An arginine on one helix of the target, an ABM domain-containing protein from Alphaproteobacteria, was the site's most distinctive residue: the starting antibody Fv surrounded it with aspartates and aromatic rings. Every structure and outcome here came from a predictive model, and real binding may differ.

Target: MSYAVWAEVPIKSEHFEAACEAVADIVVETRGEAGCHRFEPYRAADGSPTVLIHERWNDRAAFDFHHAQDYTRAVYRKYEDWLSGPVRIRELSDLSER

Starting design: VH: QVQLVQSGAEVKKPGASVKVSCKASGYTSLYSAIHWVRQAPGQGLEWMGYILPVLDEIKYNEKFKGKATMTSDTSASTAYMELSSLRSDDTAVYYCARFEMILFKMKMYWGQGTTVTVSS VL: DIVMTQSPSTLSASVGDRVTITCKASQSVDGFLAWYQQKPGKAPKLLISDANTLQSGVPSRFSGSGSGTEFTLTISSLQPDDFATYFCQQDLNRQWTFGQGTKLEIK

Predicted complex (target, then binder):
């Protein structure tokens, strides 16, 4: 029913603080989207320069809609030059009770 | 793979109305805005507006308010654009277009265009 | 409204030439700028999104640059298939504005 993902965004260390600010700046707008159930960005406690995001959406189309928003596109445009490797998206299934 | 298929060419008299359809074949989404674009003979592209079903949102270019009416039938994967009180300067090709981001890639789909000719 | 102004309106060139088309916005559109190619009787084809992102299947001789109010489409070595009309388009806030077009003709 819902669409859950874990996103890993590896960033060049010299751009990491700016990358964290960029995603933090869109949290309020992202959570206001009709199809957004969860948008929780993190940085790793071990200090790795990777932005980590736990997300949950109504469905895949709601996830894609988020990526079509101007504020999200602006973040990924900045990230294009800041990435140290490919963005990884892992789809999740709930471990729910019967 | 999405394809947008528009209704066929129309020849109309001044004062009539016309309703152009744009049907998506394949996957479609309530989250995808459907835009309408006009191109008069020998002229450039002119944005008319969009309809975004998920937000129940319609935005018209100010130039086309009162002239164009956009609607959608999501169960049929079809968007409509109706022109009222047709004049000869409404003669143009009308396109529907759909913008999506899929796997962080912009995907743009255009209908084949619908020619509307207004003549006496 | 954001006005998009292209230059030149018509460009004559030969196969193998490097051509440049410019697009100016009346106010900043950040990087929300696309370039399209249109051939007679056909719908526009997206070449470049987000100012500089080449679309899948588009030859690498096409490139885009710019941000804010000034943008450039470059074709590094013109091919016969490239003679067409080119449009820029801003898409800030889902409200589109097209440039008037640049017709690229055989010299």

In sequential numbering along each chain, that arginine was target R73, salt-bridged to light-chain D50 and D91. The heavy chain covered the neighboring surface around target F65 and A68. Each design was compared with the baseline, the best design up to that point.

## Light-chain T53R

Light-chain T53, in CDR-L2, only grazed target E80. With arginine there, predicted binding was stronger, and the design became the baseline. The longer side chain lay against target Y76 and formed a salt bridge with E80, so reach and complementary charge probably both contributed.

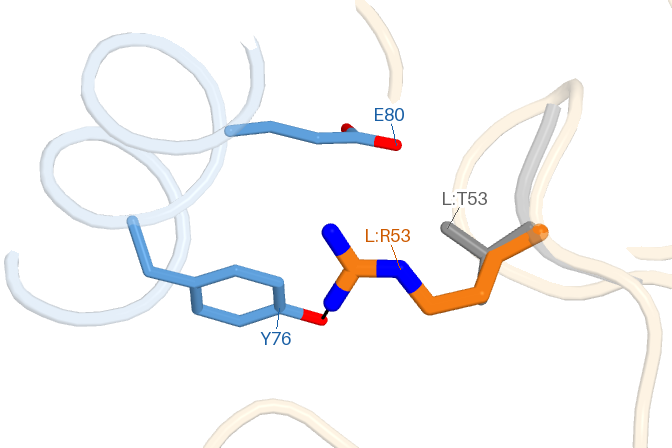
Light-chain T53R is shown with the old side chain gray, the new one orange, and target Y76 and E80 blue. In every panel, a dashed line is a polar contact in that particular model; the text follows the consensus of the predictions, so the two can differ.

## Light-chain F32Y

This swap added a hydroxyl to the CDR-L1 ring that rested on target D70 and R73. The design badly underperformed the baseline in silico. No reliable pose emerged, perhaps because the pocket had no room for the extra oxygen.

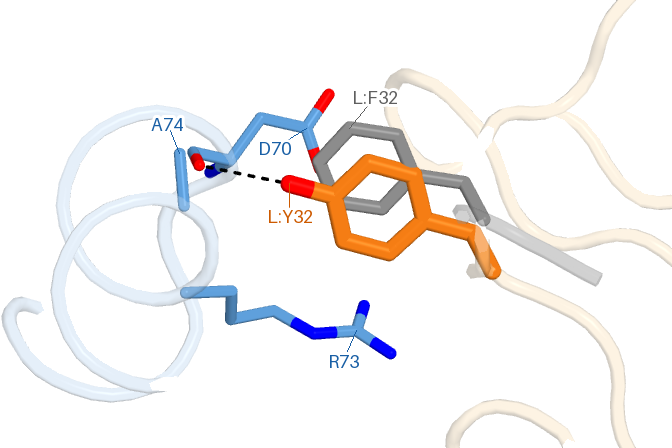
Light-chain F32Y is shown with target D70, R73 and A74.

## Light-chain F32W

Tryptophan replaced the same phenylalanine against target D70 and R73. Predicted binding was far weaker, and the complex could not be modelled with confidence. Both replacements were larger and more polar, suggesting a snug fit around the plain ring.

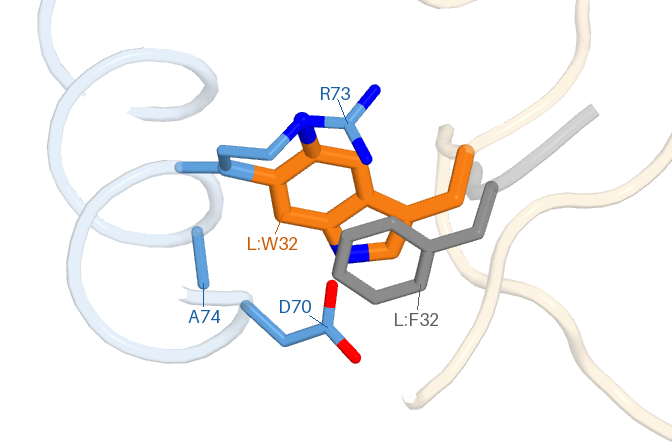
Light-chain F32W appears beside target D70, R73 and A74.

## Heavy-chain Y27W

In CDR-H1, heavy-chain Y27 made only glancing contact with target A61. The tryptophan design was inferior by the score. Its indole found no lasting partner on the target, and the bulk may have sat awkwardly in the loop.

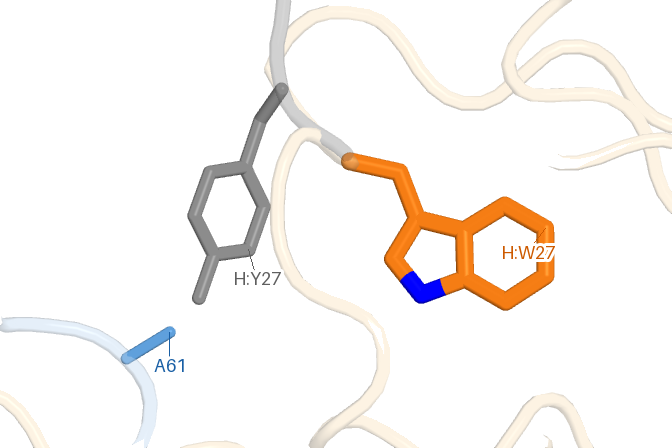
Heavy-chain Y27W is shown near target A61.

## Heavy-chain L52N

Heavy-chain L52, in CDR-H2, leaned on target F65. Swapping it for asparagine was expected to hurt severely. The binding mode became uncertain, plausibly because a polar amide made a poor substitute for leucine against an aromatic ring.

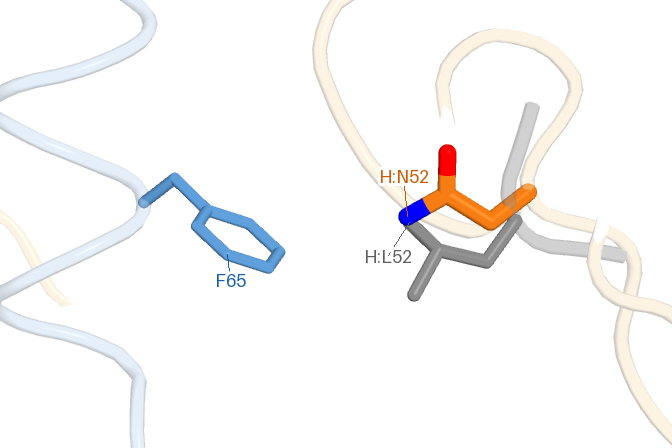
Heavy-chain L52N, laid onto the earlier design's pose, is shown with target F65.

## Light-chain G31E and D50Q

Glutamate replaced light-chain G31, which brushed target R77, while glutamine replaced light-chain D50, which salt-bridged target R73 and hydrogen-bonded to Y76. Together they left predicted binding much weaker, with no dependable pose. Losing the salt bridge was a plausible cause, but the two swaps' effects could not be separated.

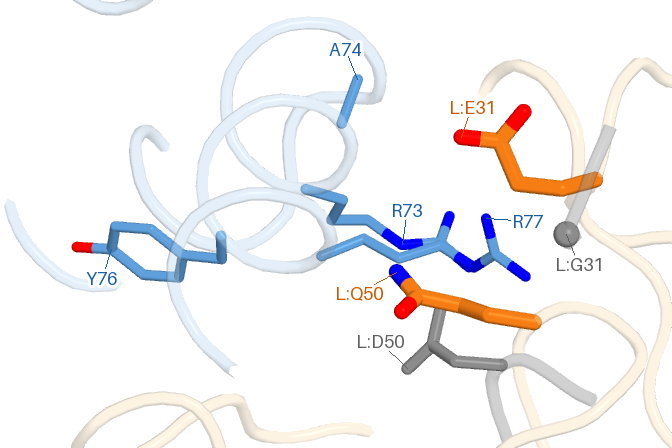
Light-chain D50Q and G31E appear with target R73, A74, Y76 and R77.

## Light-chain R94F

Light-chain R94, in CDR-L3, hydrogen-bonded to target Q69. With phenylalanine instead, the design was far inferior by the score and could not be placed reliably. The ring offered neither a hydrogen-bond donor nor a charge, and either loss may have mattered.

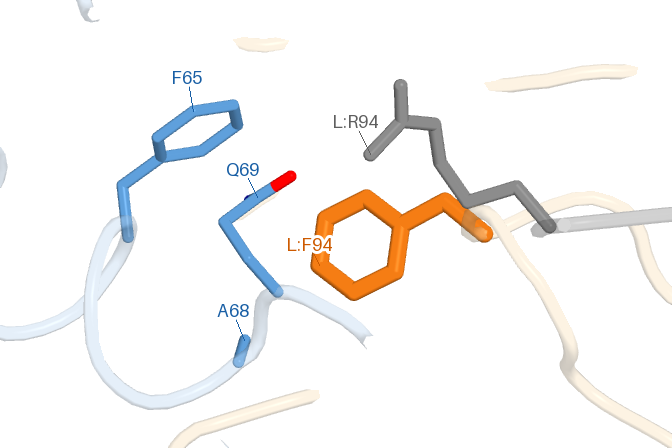
Light-chain R94F is shown with target F65, A68 and Q69.

## Heavy-chain M101I

Heavy-chain M101, in CDR-H3, nestled among target H67, A68, R73 and Y76. Isoleucine underperformed it in silico. The shorter, branched side chain lost Y76 while keeping the rest, suggesting that methionine's flexible reach was useful.

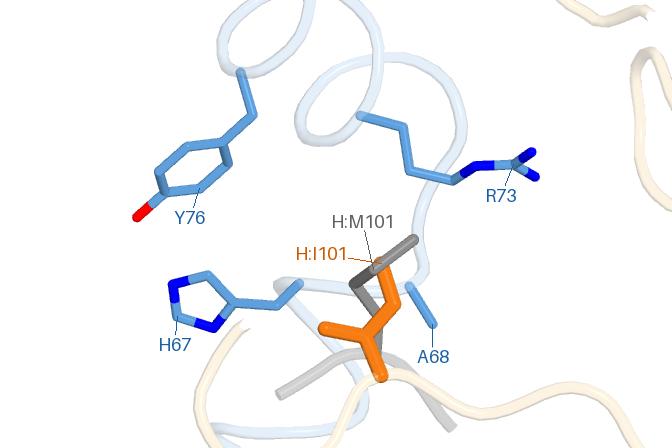
Heavy-chain M101I appears among target H67, A68, R73 and Y76.

## Light-chain G31Y

Tyrosine took the place of light-chain G31, the CDR-L1 glycine skimming target R77. Predicted binding was weaker. The ring settled against R77, and light-chain N52 gained a hydrogen bond to that arginine, so the contacts did not explain the loss. The loop may have needed glycine's backbone freedom.

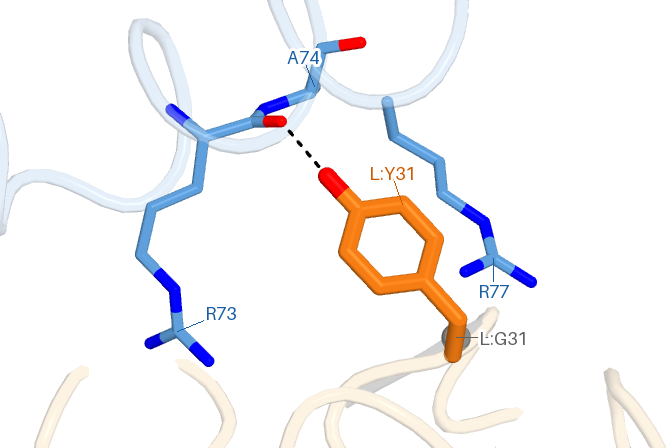
Light-chain G31Y is shown with target R73, A74 and R77.

## Light-chain R53N

The baseline's light-chain R53 lay on target Y76 and paired with E80. A swap to asparagine was expected to hurt. Like the original threonine, this short, neutral residue scarcely reached E80, supporting the case for a long, positive side chain.

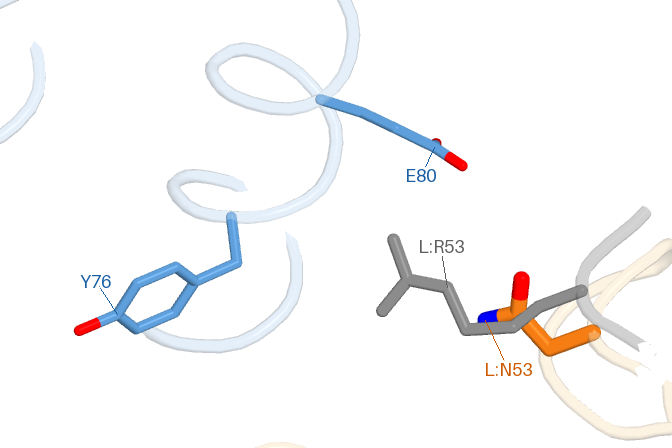
Light-chain R53N appears beside target Y76 and E80.

## Heavy-chain Y31F

This swap removed the hydroxyl from heavy-chain Y31, in CDR-H1, which hydrogen-bonded to target N58 and sat against G35, A61, A62 and F65. The design underperformed by a wide margin in silico and gave no trustworthy pose. Since the ring remained, the hydrogen bond was probably an important anchor.

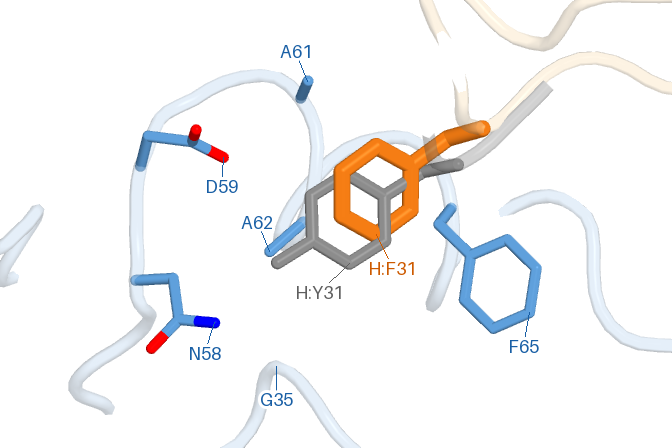
Heavy-chain Y31F is shown with target G35, N58, D59, A61, A62 and F65.

## Heavy-chain T28S and S29F

Two CDR-H1 residues changed together: heavy-chain T28, without a consistent target contact, became serine, and heavy-chain S29, just touching target A61, became phenylalanine. Predicted binding was much stronger, and both swaps joined the baseline.

The new serine only brushed A61, and the phenylalanine made no stable target contact. Elsewhere, heavy-chain Y27 gained a hydrogen bond to target D64, while heavy-chain F99 lost its packing on target R73. A phenylalanine here commonly tucks into the antibody core, so a better-shaped loop was a reasonable inference, though neither swap was tested alone.

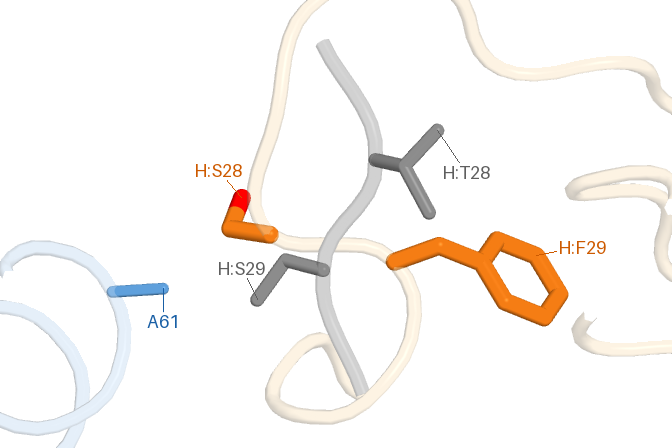
Heavy-chain T28S and S29F appear near target A61, with the old binder laid onto the new pose.

## Light-chain D50Y

In the new baseline, light-chain D50 in CDR-L2 formed salt bridges with target R73 and R77 and also pressed against R77. Tyrosine there was greatly inferior by the score. No convincing pose remained, probably because the arginines had lost a shared negative charge, as they had in the design containing D50Q.

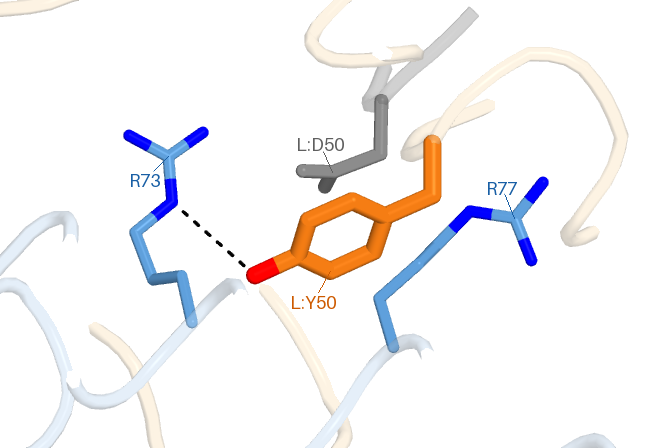
Light-chain D50Y is shown with target R73 and R77.

## Heavy-chain F104Y and light-chain G31R

Heavy-chain F104, in CDR-H3 against target Y76 and L83, became tyrosine, while light-chain G31, at the edge of target R77, became arginine. The pair underperformed the baseline in silico. The tyrosine kept Y76 but lost L83, and heavy-chain L103 gained contact with target I89. The new arginine lay against R77, making charge repulsion a suspect, although this design alone could not assign blame.

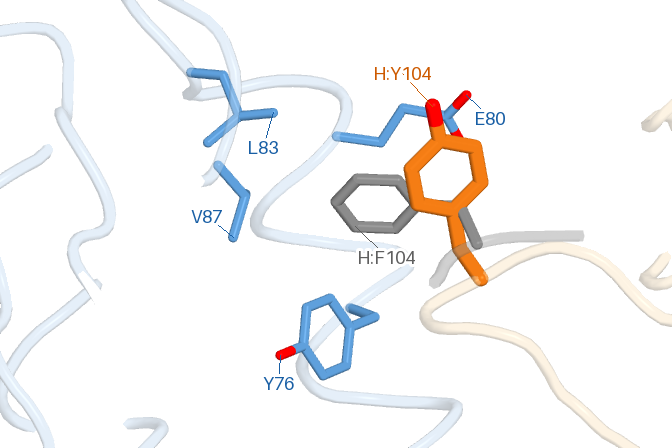
Heavy-chain F104Y is shown with target Y76, E80, L83 and V87.

## Light-chain V29I

Light-chain V29, in CDR-L1, had no persistent contact with the target. Isoleucine left predicted binding essentially unchanged and was not kept. It did not engage the target either, so the extra carbon apparently mattered little.

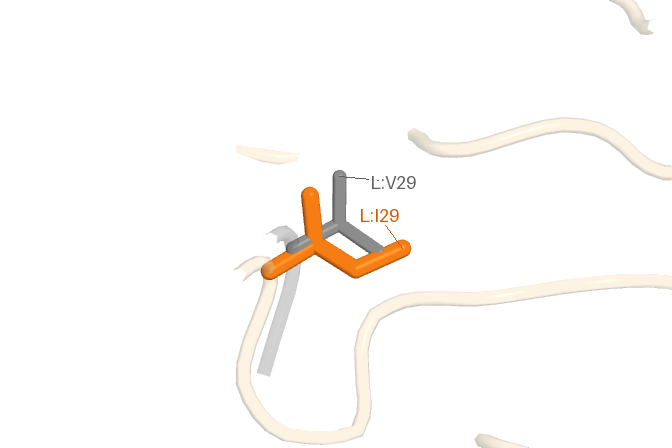
Light-chain V29I is shown with no target residue close enough to draw.

## Heavy-chain F104Y

Here tyrosine replaced heavy-chain F104, against target Y76 and L83, with no accompanying swap. The design outperformed the baseline in silico and succeeded it. The ring again kept only Y76, while heavy-chain L103 gained packing on target H67 and I89, suggesting that the loop had seated itself better. The comparison also pointed to light-chain G31R as the liability in the earlier pair.

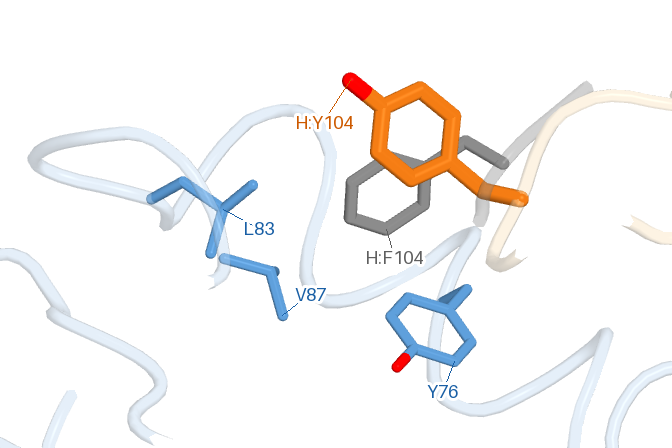
Heavy-chain F104Y appears with target Y76, L83 and V87.

## Heavy-chain V54L

Heavy-chain V54, in CDR-H2, rested on target F65. Leucine was about level by the score, so valine stayed. The F65 contact persisted, and heavy-chain L103 picked up target F63 without evident benefit. Either aliphatic residue seemed adequate.

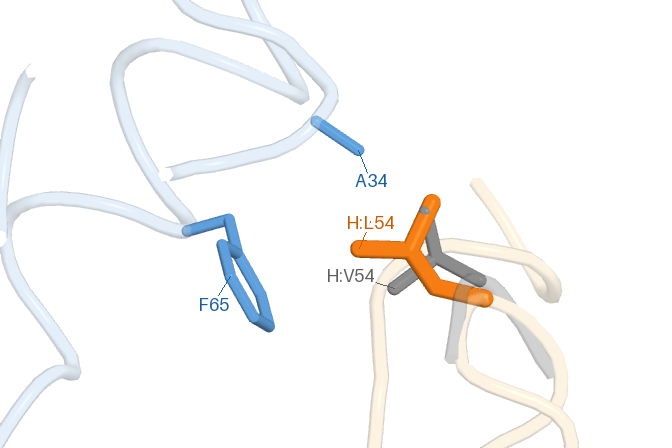
Heavy-chain V54L is shown with target A34 and F65.

## What the predictions favored

The best design carried light-chain T53R with heavy-chain T28S, S29F and F104Y. Its predicted binding was far stronger than the starting design's, and its interface was modelled with confidence.

Final design: VH: QVQLVQSGAEVKKPGASVKVSCKASGYSFLYSAIHWVRQAPGQGLEWMGYILPVLDEIKYNEKFKGKATMTSDTSASTAYMELSSLRSDDTAVYYCARFEMILYKMKMYWGQGTTVTVSS VL: DIVMTQSPSTLSASVGDRVTITCKASQSVDGFLAWYQQKPGKAPKLLISDANRLQSGVPSRFSGSGSGTEFTLTISSLQPDDFATYFCQQDLNRQWTFGQGTKLEIK

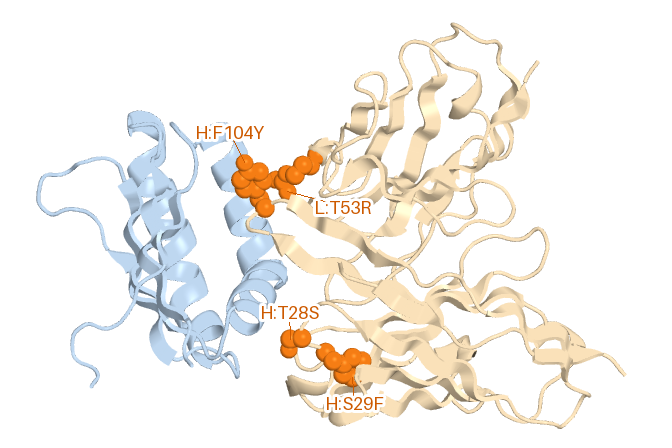
The whole final complex is shown with the target pale blue, the binder pale orange, and side chains that differ from the start as orange spheres.

Above all, the predictions favored matching the target's charged helix: light-chain aspartates D30, D50 and D91 facing target R73 and R77, an unadorned ring at light-chain F32 beside them, and a long, positive light-chain R53 reaching target E80. They also favored keeping the hydrogen bond from light-chain R94 to target Q69.

On the adjoining surface, they favored heavy-chain Y31 with its hydroxyl on target N58, aliphatic heavy-chain residues 52 and 54 on target F65, and flexible heavy-chain M101 over target H67 and A68. Heavy-chain Y104 and the S28 and F29 pair were preferred too, perhaps for how they positioned their loops.

The changes to avoid were enlarging light-chain F32, replacing light-chain G31 with something bulky, removing negative charge or adding positive charge beside the target's arginines, making heavy-chain L52 polar, and stripping the hydrogen-bonding groups from heavy-chain Y31 or light-chain R94.